# Designing a nanobody against a bacterial DUF503 domain-containing protein

Target sequence: MLIGILTVELFIPDSRSLKDKRAVVKGLKERLRHRFNVSVVETNYHELWQRTEIKFLMGGMSKKLLDSTFDSIVSFIANANNGSILGDYFIEVI

Starting nanobody, numbered sequentially along the chain: DVQLQESGGGLVQAGGSLRLSCAASGSVSRLLNMGWWRQAPGKEREFVARINQRGGTDLADSVKGRFTISIDSAENTLALQMNRLKPEDTAVYYCFATRGKQYWGQGTQVTVSS

The predicted pose of the binder on its target:
Amino acid sequence: MLIGILTVELFIPDSRSLKDKRAVVKGLKERLRHRFNVSVVETNYHELWQRTEIKFLMGGMSKKLLDSTFDSIVSFIANANNGSILGDYFIEVI
Amino acid sequence: DVQLQESGGGLVQAGGSLRLSCAASGSVSRLLNMGWWRQAPGKEREFVARINQRGGTDLADSVKGRFTISIDSAENTLALQMNRLKPEDTAVYYCFATRGKQYWGQGTQVTVSS
Repeated sequence: MLIGILTVELFIPDSRSLKDKRAVVKGLKERLRHRFNVSVVETNYHELWQRTEIKFLMGGMSKKLLDSTFDSIVSFIANANNGSILGDYFIEVI
Repeated sequence: DVQLQESGGGLVQAGGSLRLSCAASGSVSRLLNMGWWRQAPGKEREFVARINQRGGTDLADSVKGRFTISIDSAENTLALQMNRLKPEDTAVYYCFATRGKQYWGQGTQVTVSS
């Protein structure tokens, strides 16, 4: 069994409070959990109004399938049109 | 790898217009986002505008109504039309594109004189 980890940095440039950021991030996390069988955790920049890091975790039997799923997650985020801007992301399989 | 080349920067009077271009080359399939950030002297980088694969756009509040972002996907060329320029828009403008990581151009200087 393999464990996949996707790490994504997001910017929310028009956010003017932690409340503003939380609303965007919460909505995105809920949509992602609904569509994908992954654990979703905000892992950094909790104090910043305009930046966050989110990790996605899932298990699988195929690196190709894990990579394909994470590519779909990244594409969903990039096209969400919710005020967040996709930054760097990377995939780890262990 | 993706290579990004900006052009179109320069000196313009306040109220004037400039059009920036960013040509993407190399491994350009599956670029997710393209856009612009800017950095004025002594300041941190500031987001300007982004366009995604479906044509959805986001612009910073400070430039909405004045700047327009567009892409010619056949040529992988990003454009930023900047109208009603203000001295506060003076900065180095960096093109970016995202595929796994963000790629950046070398920047083009925009200077708006009063």

All structures and binding outcomes here come from computation, not measurement.

## Mutant 1

What does G100I, in the nanobody's CDR3, do to the starting design?

Predicted affinity decreases sharply. Gly100 makes backbone hydrogen bonds with the target's Tyr89, whereas the mutant has no reliable binding pose. Isoleucine branches next to the backbone, which may hinder that pairing.

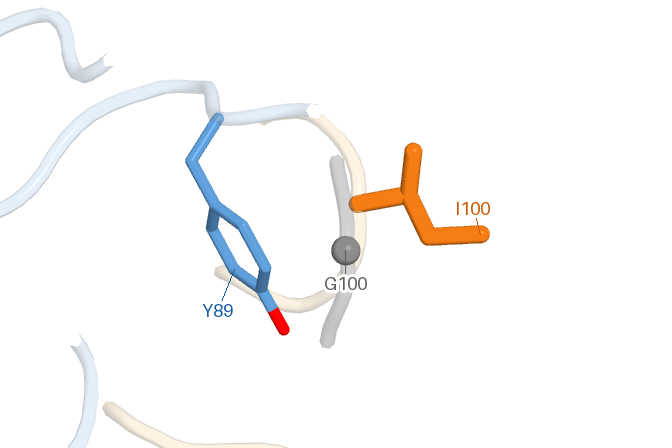
G100I beside the target's Tyr89, with the old side chain gray, the new one orange and target residues blue. Dashes in these pictures mark polar contacts in a single prediction; some don't hold up in repeat predictions, and the text doesn't count them.

## Mutant 2

How does the starting design respond to Q102R, also in CDR3?

Predicted affinity increases, and this becomes the best design so far. Arg102 gives up glutamine's hydrogen bond to the backbone of target Leu86 but keeps the Gly87 contact and backbone bond to Asp88. It adds packing against Phe11 and salt bridges to Glu9 and Asp88, acids that suit its positive charge.

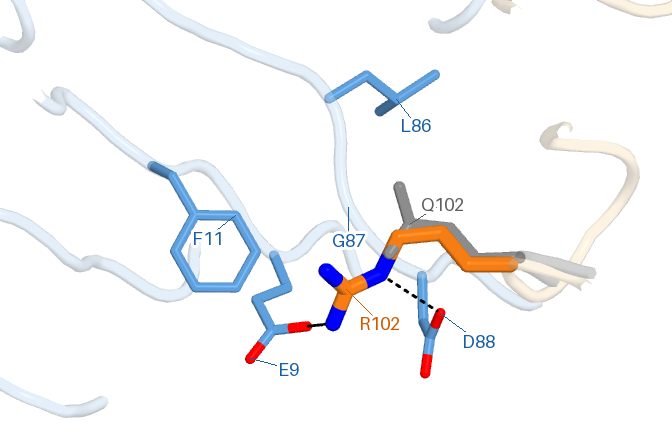
Q102R with target Glu9, Phe11, Leu86, Gly87 and Asp88.

## Mutant 3

What happens when N33R in CDR1, D58N in CDR2 and G100L are added together?

The mutant scores far below the best design so far, with no dependable pose. Previously, Asn33 grazed target Ala78 and Leu86, Asp58 rested on Ile85 near the like-charged Asp14, and Gly100 paired with Tyr89. No swap can be blamed individually.

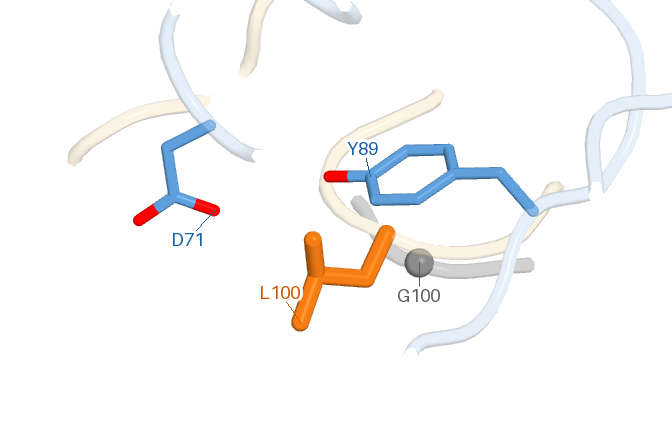
G100L laid onto the earlier design's pose, with target Asp71 and Tyr89.

## Mutant 4

How does G100R fare on its own?

Predicted affinity is much lower. Glycine's backbone pairing with target Tyr89 gives way to an uncertain pose. The contacts do not reveal why arginine is unfavorable in this setting.

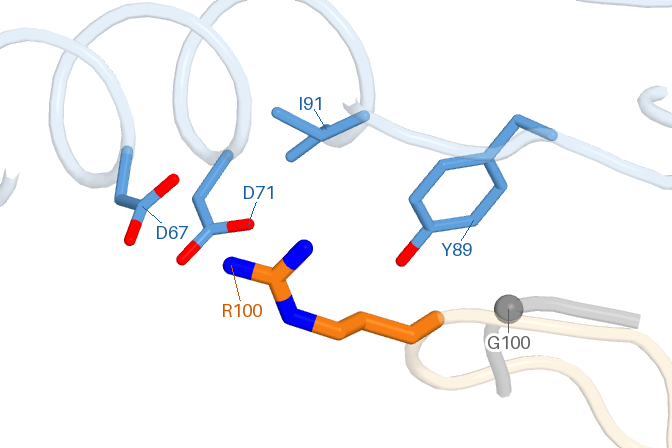
G100R with target Asp67, Asp71, Tyr89 and Ile91.

## Mutant 5

What if G100R comes with R30S in CDR1 and D58Y?

This mutant scores above the best design so far and replaces it. Tyr58 removes a negative charge near target Asp14, hydrogen-bonds to that residue and packs against Gly83 as well as Ile85. Arg100 keeps the backbone bonds to Tyr89 and also leans on it. Position 30 has no lasting target contact either way.

Since G100R alone scored poorly, its partners apparently change the setting. The contacts suggest Tyr58, though Ser30 may contribute.

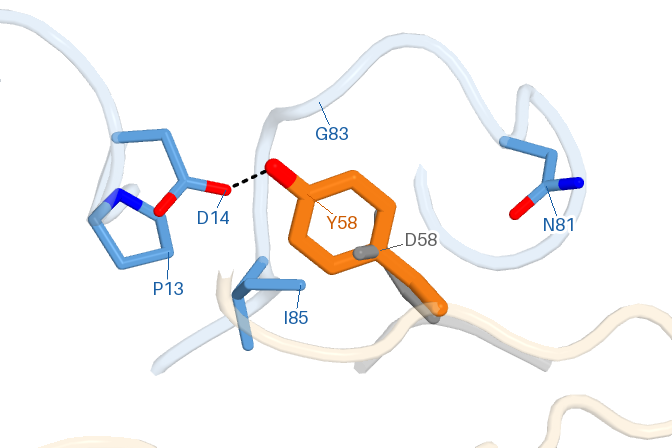
D58Y with target Pro13, Asp14, Asn81, Gly83 and Ile85.

## Mutant 6

What follows from combining R54Q in CDR2 with R100I and R102N?

Predicted affinity decreases steeply, and no pose is trustworthy. The replaced arginines touched target Asn79, paired with Tyr89 and bridged to Glu9 and Asp88, respectively. Ile100 is a suspect, given mutant 1, but is not isolated here.

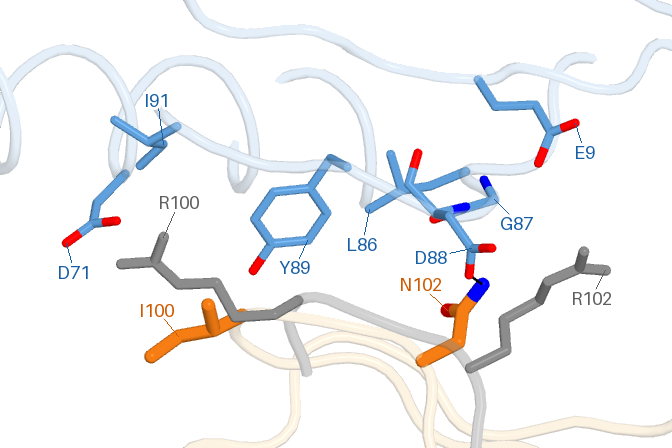
R102N and R100I with target Glu9, Asp71, Leu86, Asp88 and Tyr89.

## Mutant 7

What does returning to glutamine with R102Q do?

Predicted affinity is essentially unchanged, so Arg102 stays. Gln102 loses the salt bridges and Phe11 packing but recovers its hydrogen bond to the backbone of target Leu86. Arginine's earlier advantage seems to depend on the rest of the nanobody.

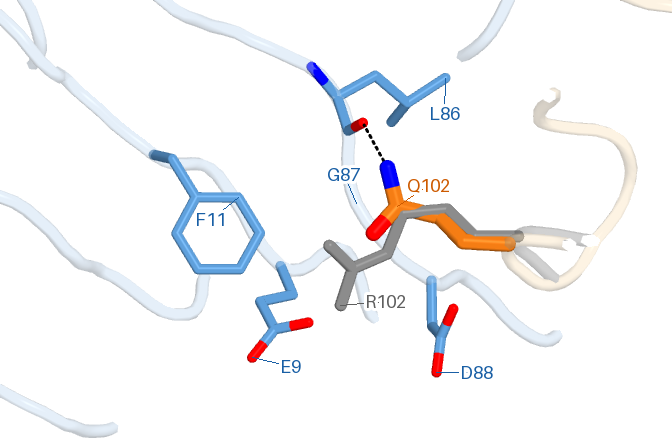
R102Q with target Glu9, Phe11, Leu86, Gly87 and Asp88.

## Mutant 8

How do the CDR2 swaps R50Q and G56Y perform alongside R100I?

The mutant scores far below the best design so far and cannot be placed reliably. Arg50 had hydrogen-bonded to target Asn81, Gly56 had brushed it, and Arg100 had paired with Tyr89. Ile100 again accompanies an uncertain pose, although either CDR2 swap could also be costly.

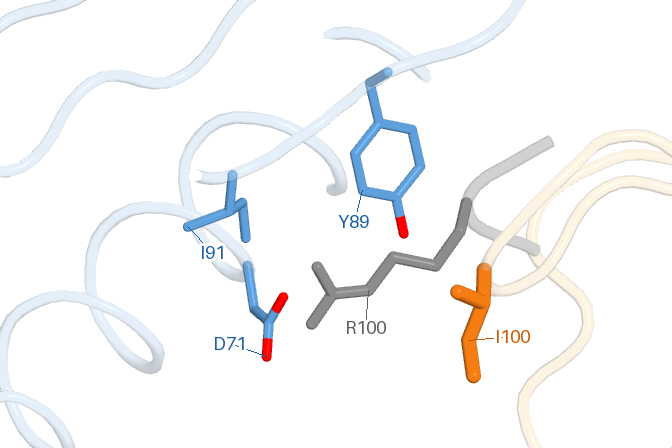
R100I laid onto the earlier design's pose, with target Asp71, Tyr89 and Ile91.

## Mutant 9

What is the effect of R54E, Y58D and R100G together?

Predicted affinity is far lower, though a pose persists. Glu54 still touches target Asn79, and Gly100 retains the backbone bonds to Tyr89 without the packing. Asp58 keeps Ile85 but loses Gly83 and the Asp14 hydrogen bond. Added negative charge may suit this acidic target poorly, but the swaps' effects cannot be separated.

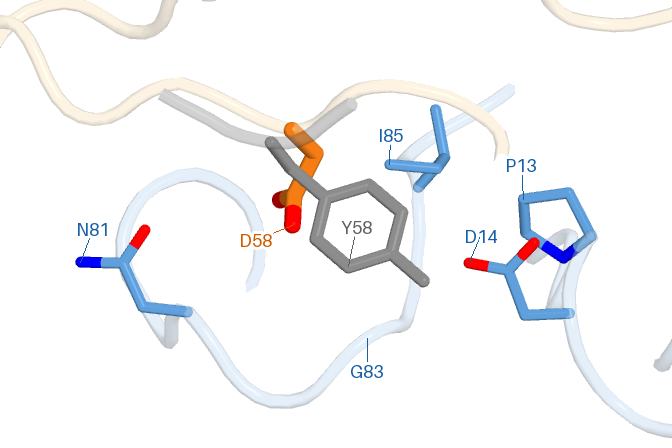
Y58D with target Pro13, Asp14, Asn81, Gly83 and Ile85.

## Mutant 10

Does K101I, in CDR3, make a difference?

The mutant scores about level with the best design so far and is not kept. Ile101 packs against target Asp88, which lysine only skimmed, while the nanobody's Arg100 loses a backbone hydrogen bond to Tyr89. These small changes may offset each other.

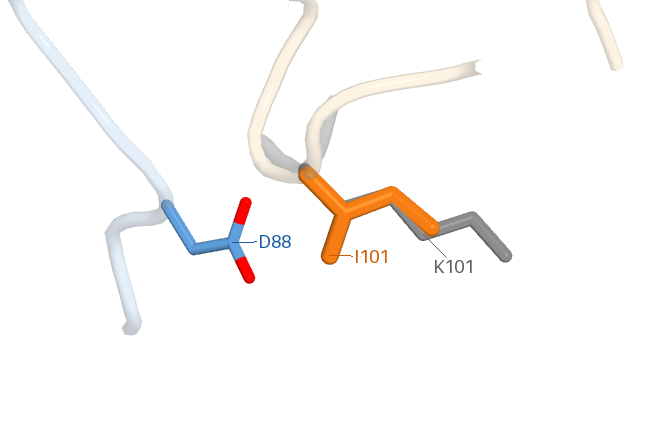
K101I with target Asp88.

## Mutant 11

What happens when Y58G removes the side chain at position 58?

Predicted affinity decreases greatly, and the pose becomes uncertain. Glycine cannot reproduce tyrosine's hydrogen bond to target Asp14 or its packing on Gly83 and Ile85. This single swap suggests that the side chain helps anchor CDR2.

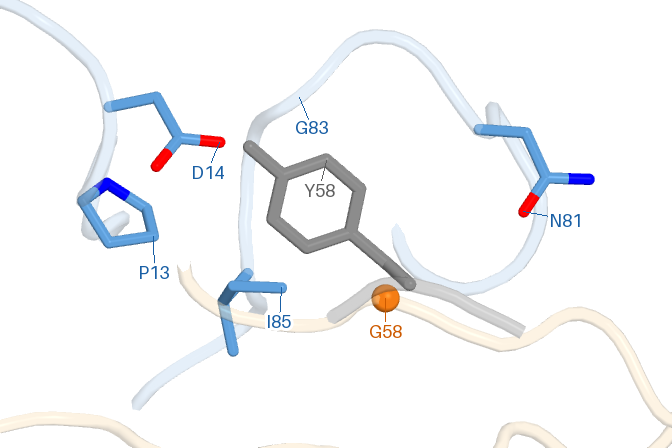
Y58G with target Pro13, Asp14, Asn81, Gly83 and Ile85.

## Mutant 12

And what about Y58H at the same position?

Predicted affinity holds roughly steady, and Tyr58 is retained. His58 loses the contact with target Gly83 but still hydrogen-bonds to Asp14 and packs against Ile85. A ring bearing a hydrogen-bond donor appears to be the useful shared feature.

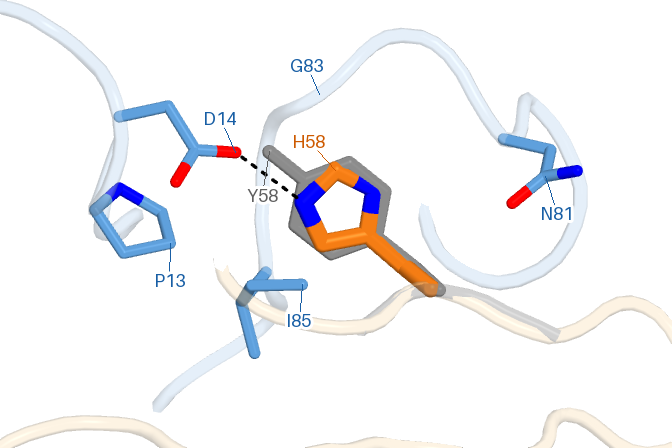
Y58H with target Pro13, Asp14, Asn81, Gly83 and Ile85.

## Mutant 13

How does R102K compare with the best design so far?

It scores far below. Lys102 keeps the contact with target Gly87 and the backbone bond to Asp88, but loses the salt bridges and Phe11 packing without gaining glutamine's bond to Leu86. A new salt bridge from the nanobody's Arg100 to target Asp71 does not compensate. Positive charge alone seems insufficient, perhaps because lysine lacks arginine's broad, flat hydrogen-bonding tip.

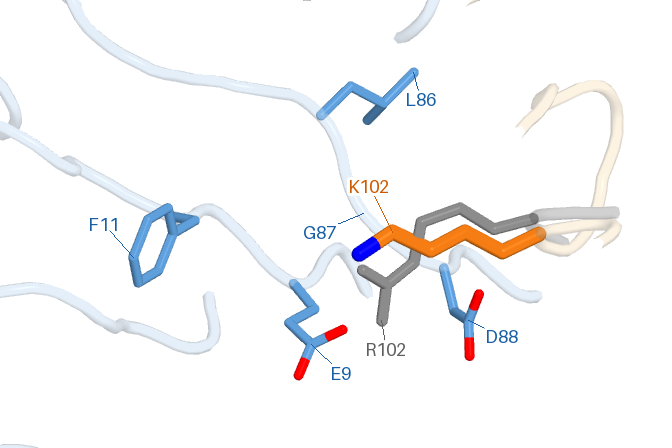
R102K with target Glu9, Phe11, Leu86, Gly87 and Asp88.

## Mutant 14

What results from L32E in CDR1 together with Y58D and R102Q?

Predicted affinity is much lower, with no convincing pose. Leu32 had packed against target Leu86 and Tyr89, a greasy patch unlikely to welcome glutamate, and Tyr58 had bonded to Asp14. R102Q was neutral alone, so suspicion falls mainly on the two new acids.

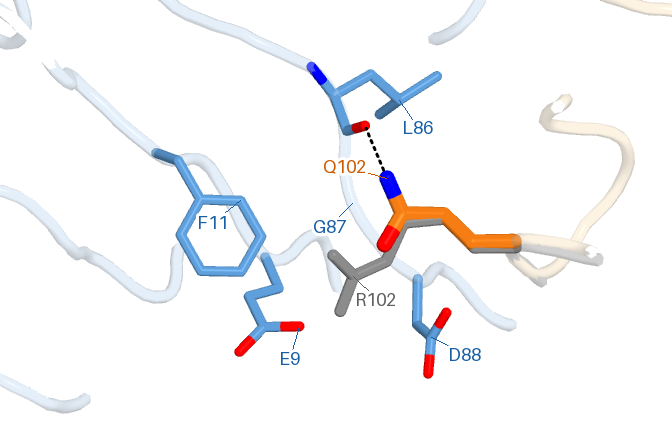
R102Q with target Glu9, Phe11, Leu86, Gly87 and Asp88.

## Mutant 15

What does removing a methyl group with T98S do in CDR3?

Predicted affinity decreases. Thr98 packs against target Leu86, which serine scarcely reaches. The nanobody's Leu32 also loses contact with Leu86, and its Arg100 loses a backbone bond to Tyr89. The methyl may help hold the neighboring loops in place.

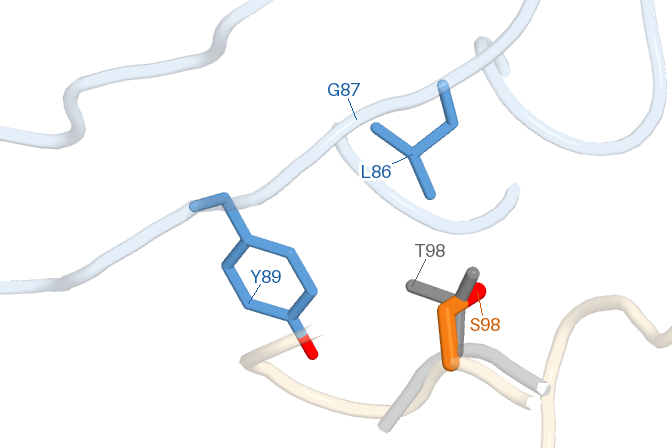
T98S with target Leu86, Gly87 and Tyr89.

## Mutant 16

How does an aromatic ring at position 102 fare, in R102Y?

The mutant scores about the same as the best design so far, which keeps Arg102. Tyrosine gives up the salt bridges and Phe11 contact but, like glutamine, hydrogen-bonds to the backbone of target Leu86 while preserving the Gly87 and Asp88 backbone contacts. Either the salt bridges or the Leu86 bond seems to suffice, and lysine made neither.

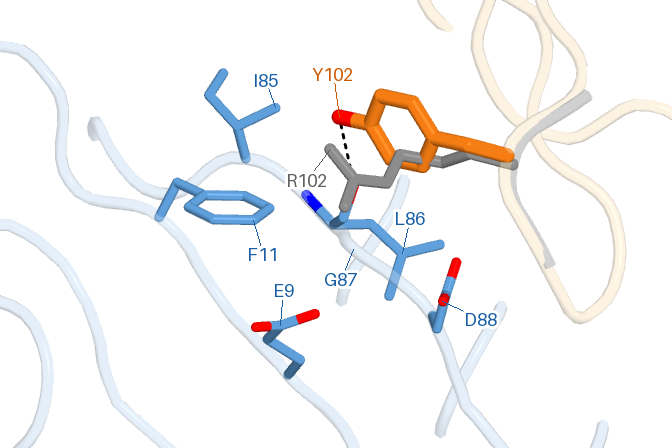
R102Y with target Glu9, Phe11, Leu86, Gly87 and Asp88.

## Mutant 17

What does R50Y do in CDR2?

Predicted affinity decreases markedly. Tyr50 packs against target Ile85 but lacks arginine's hydrogen bond to Asn81. Other contacts disappear too: nanobody Tyr58 with target Ile85, framework Trp37 with Phe11, and the Arg102 salt bridge to Glu9. The rigid ring may displace its neighbors.

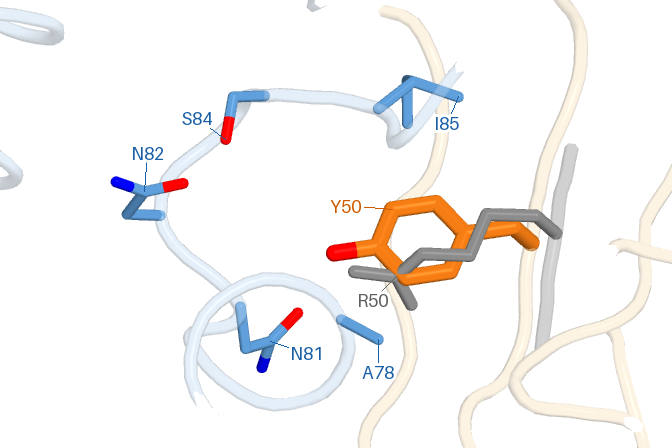
R50Y with target Ala78, Asn81, Ser84 and Ile85.

## Mutant 18

What comes of lengthening a CDR1 side chain with N33Q?

Predicted affinity is higher, making this the best design so far. Asn33 only grazes target Ala78 and Leu86, whereas glutamine's extra methylene appears to bring its amide within hydrogen-bonding reach of the Leu86 backbone. Nanobody Arg50 gains packing on Ile85 and Asn52 a bond to the Ala78 backbone, although Thr98 loses its packing on Leu86.

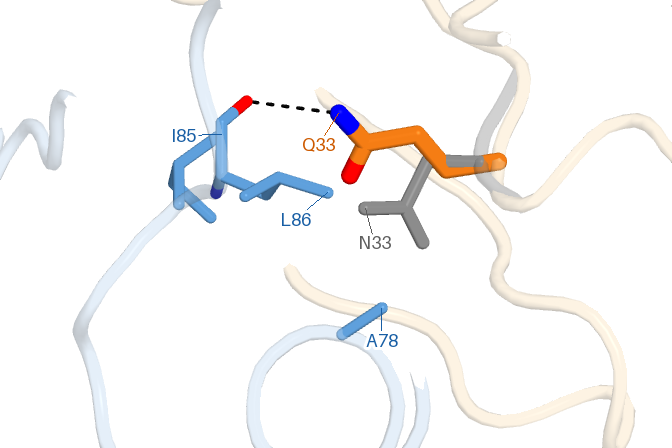
N33Q with target Ala78, Ile85 and Leu86.

## Mutant 19

How does this design respond to R100Y?

Predicted affinity barely moves, and Arg100 stays. Tyr100 preserves the backbone pairing and packing with target Tyr89 and adds a further backbone bond. Nanobody Arg99 also bonds to Tyr89, and Thr98 regains Leu86, without a net benefit. Position 100 apparently needs no positive charge here.

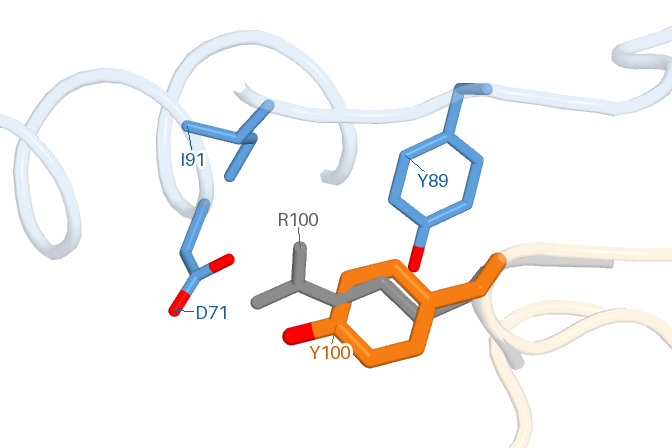
R100Y with target Asp71, Tyr89 and Ile91.

## What this target wants from a binder

The best design overall is mutant 18, carrying R30S, N33Q, D58Y, G100R and Q102R. Its predicted affinity is far higher than the starting nanobody's, and its interface is modelled with confidence.

Final sequence: DVQLQESGGGLVQAGGSLRLSCAASGSVSSLLQMGWWRQAPGKEREFVARINQRGGTYLADSVKGRFTISIDSAENTLALQMNRLKPEDTAVYYCFATRRKRYWGQGTQVTVSS

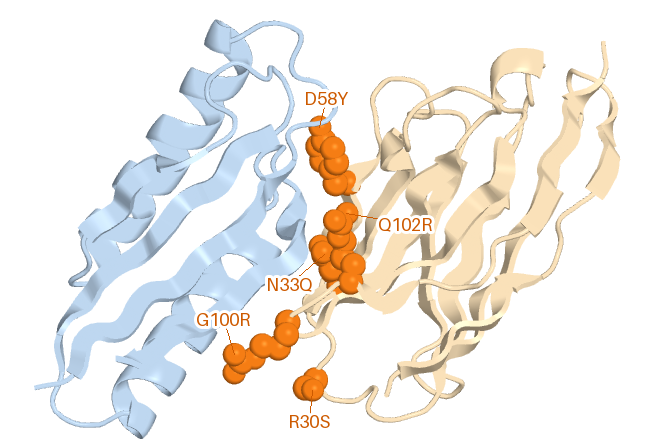
The final complex, with the target pale blue, the nanobody pale orange and side chains that differ from the start as orange spheres.

The predictions favor a binder that hydrogen-bonds to the target's strand from Ile85 to Tyr89 and covers its hydrophobic side chains. Nanobody Gln33 reaches the Leu86 backbone, Leu32 covers Leu86 and Tyr89, and position 98 does better with threonine than serine. Position 100 pairs with the Tyr89 backbone and accepts arginine or tyrosine once Ser30 and Tyr58 are present. Position 102 favors arginine reaching Glu9 and Asp88, with glutamine or tyrosine comparable in that same setting.

In CDR2, the predictions favor tyrosine or histidine at 58, donating a hydrogen bond to target Asp14 while resting on Ile85, and arginine at 50, bonding to Asn81. Nanobody Asn52 and Arg54 lie against target Asn79, while framework Trp37 covers Phe11 and Phe47 covers Pro13 and Ile85.

The predictions argue against isoleucine at nanobody position 100, glycine at 58, lysine at 102 and tyrosine at 50. Leucine at 100 and acids introduced at 32, 54 or 58 also look unfavorable, though they appear only in combined swaps.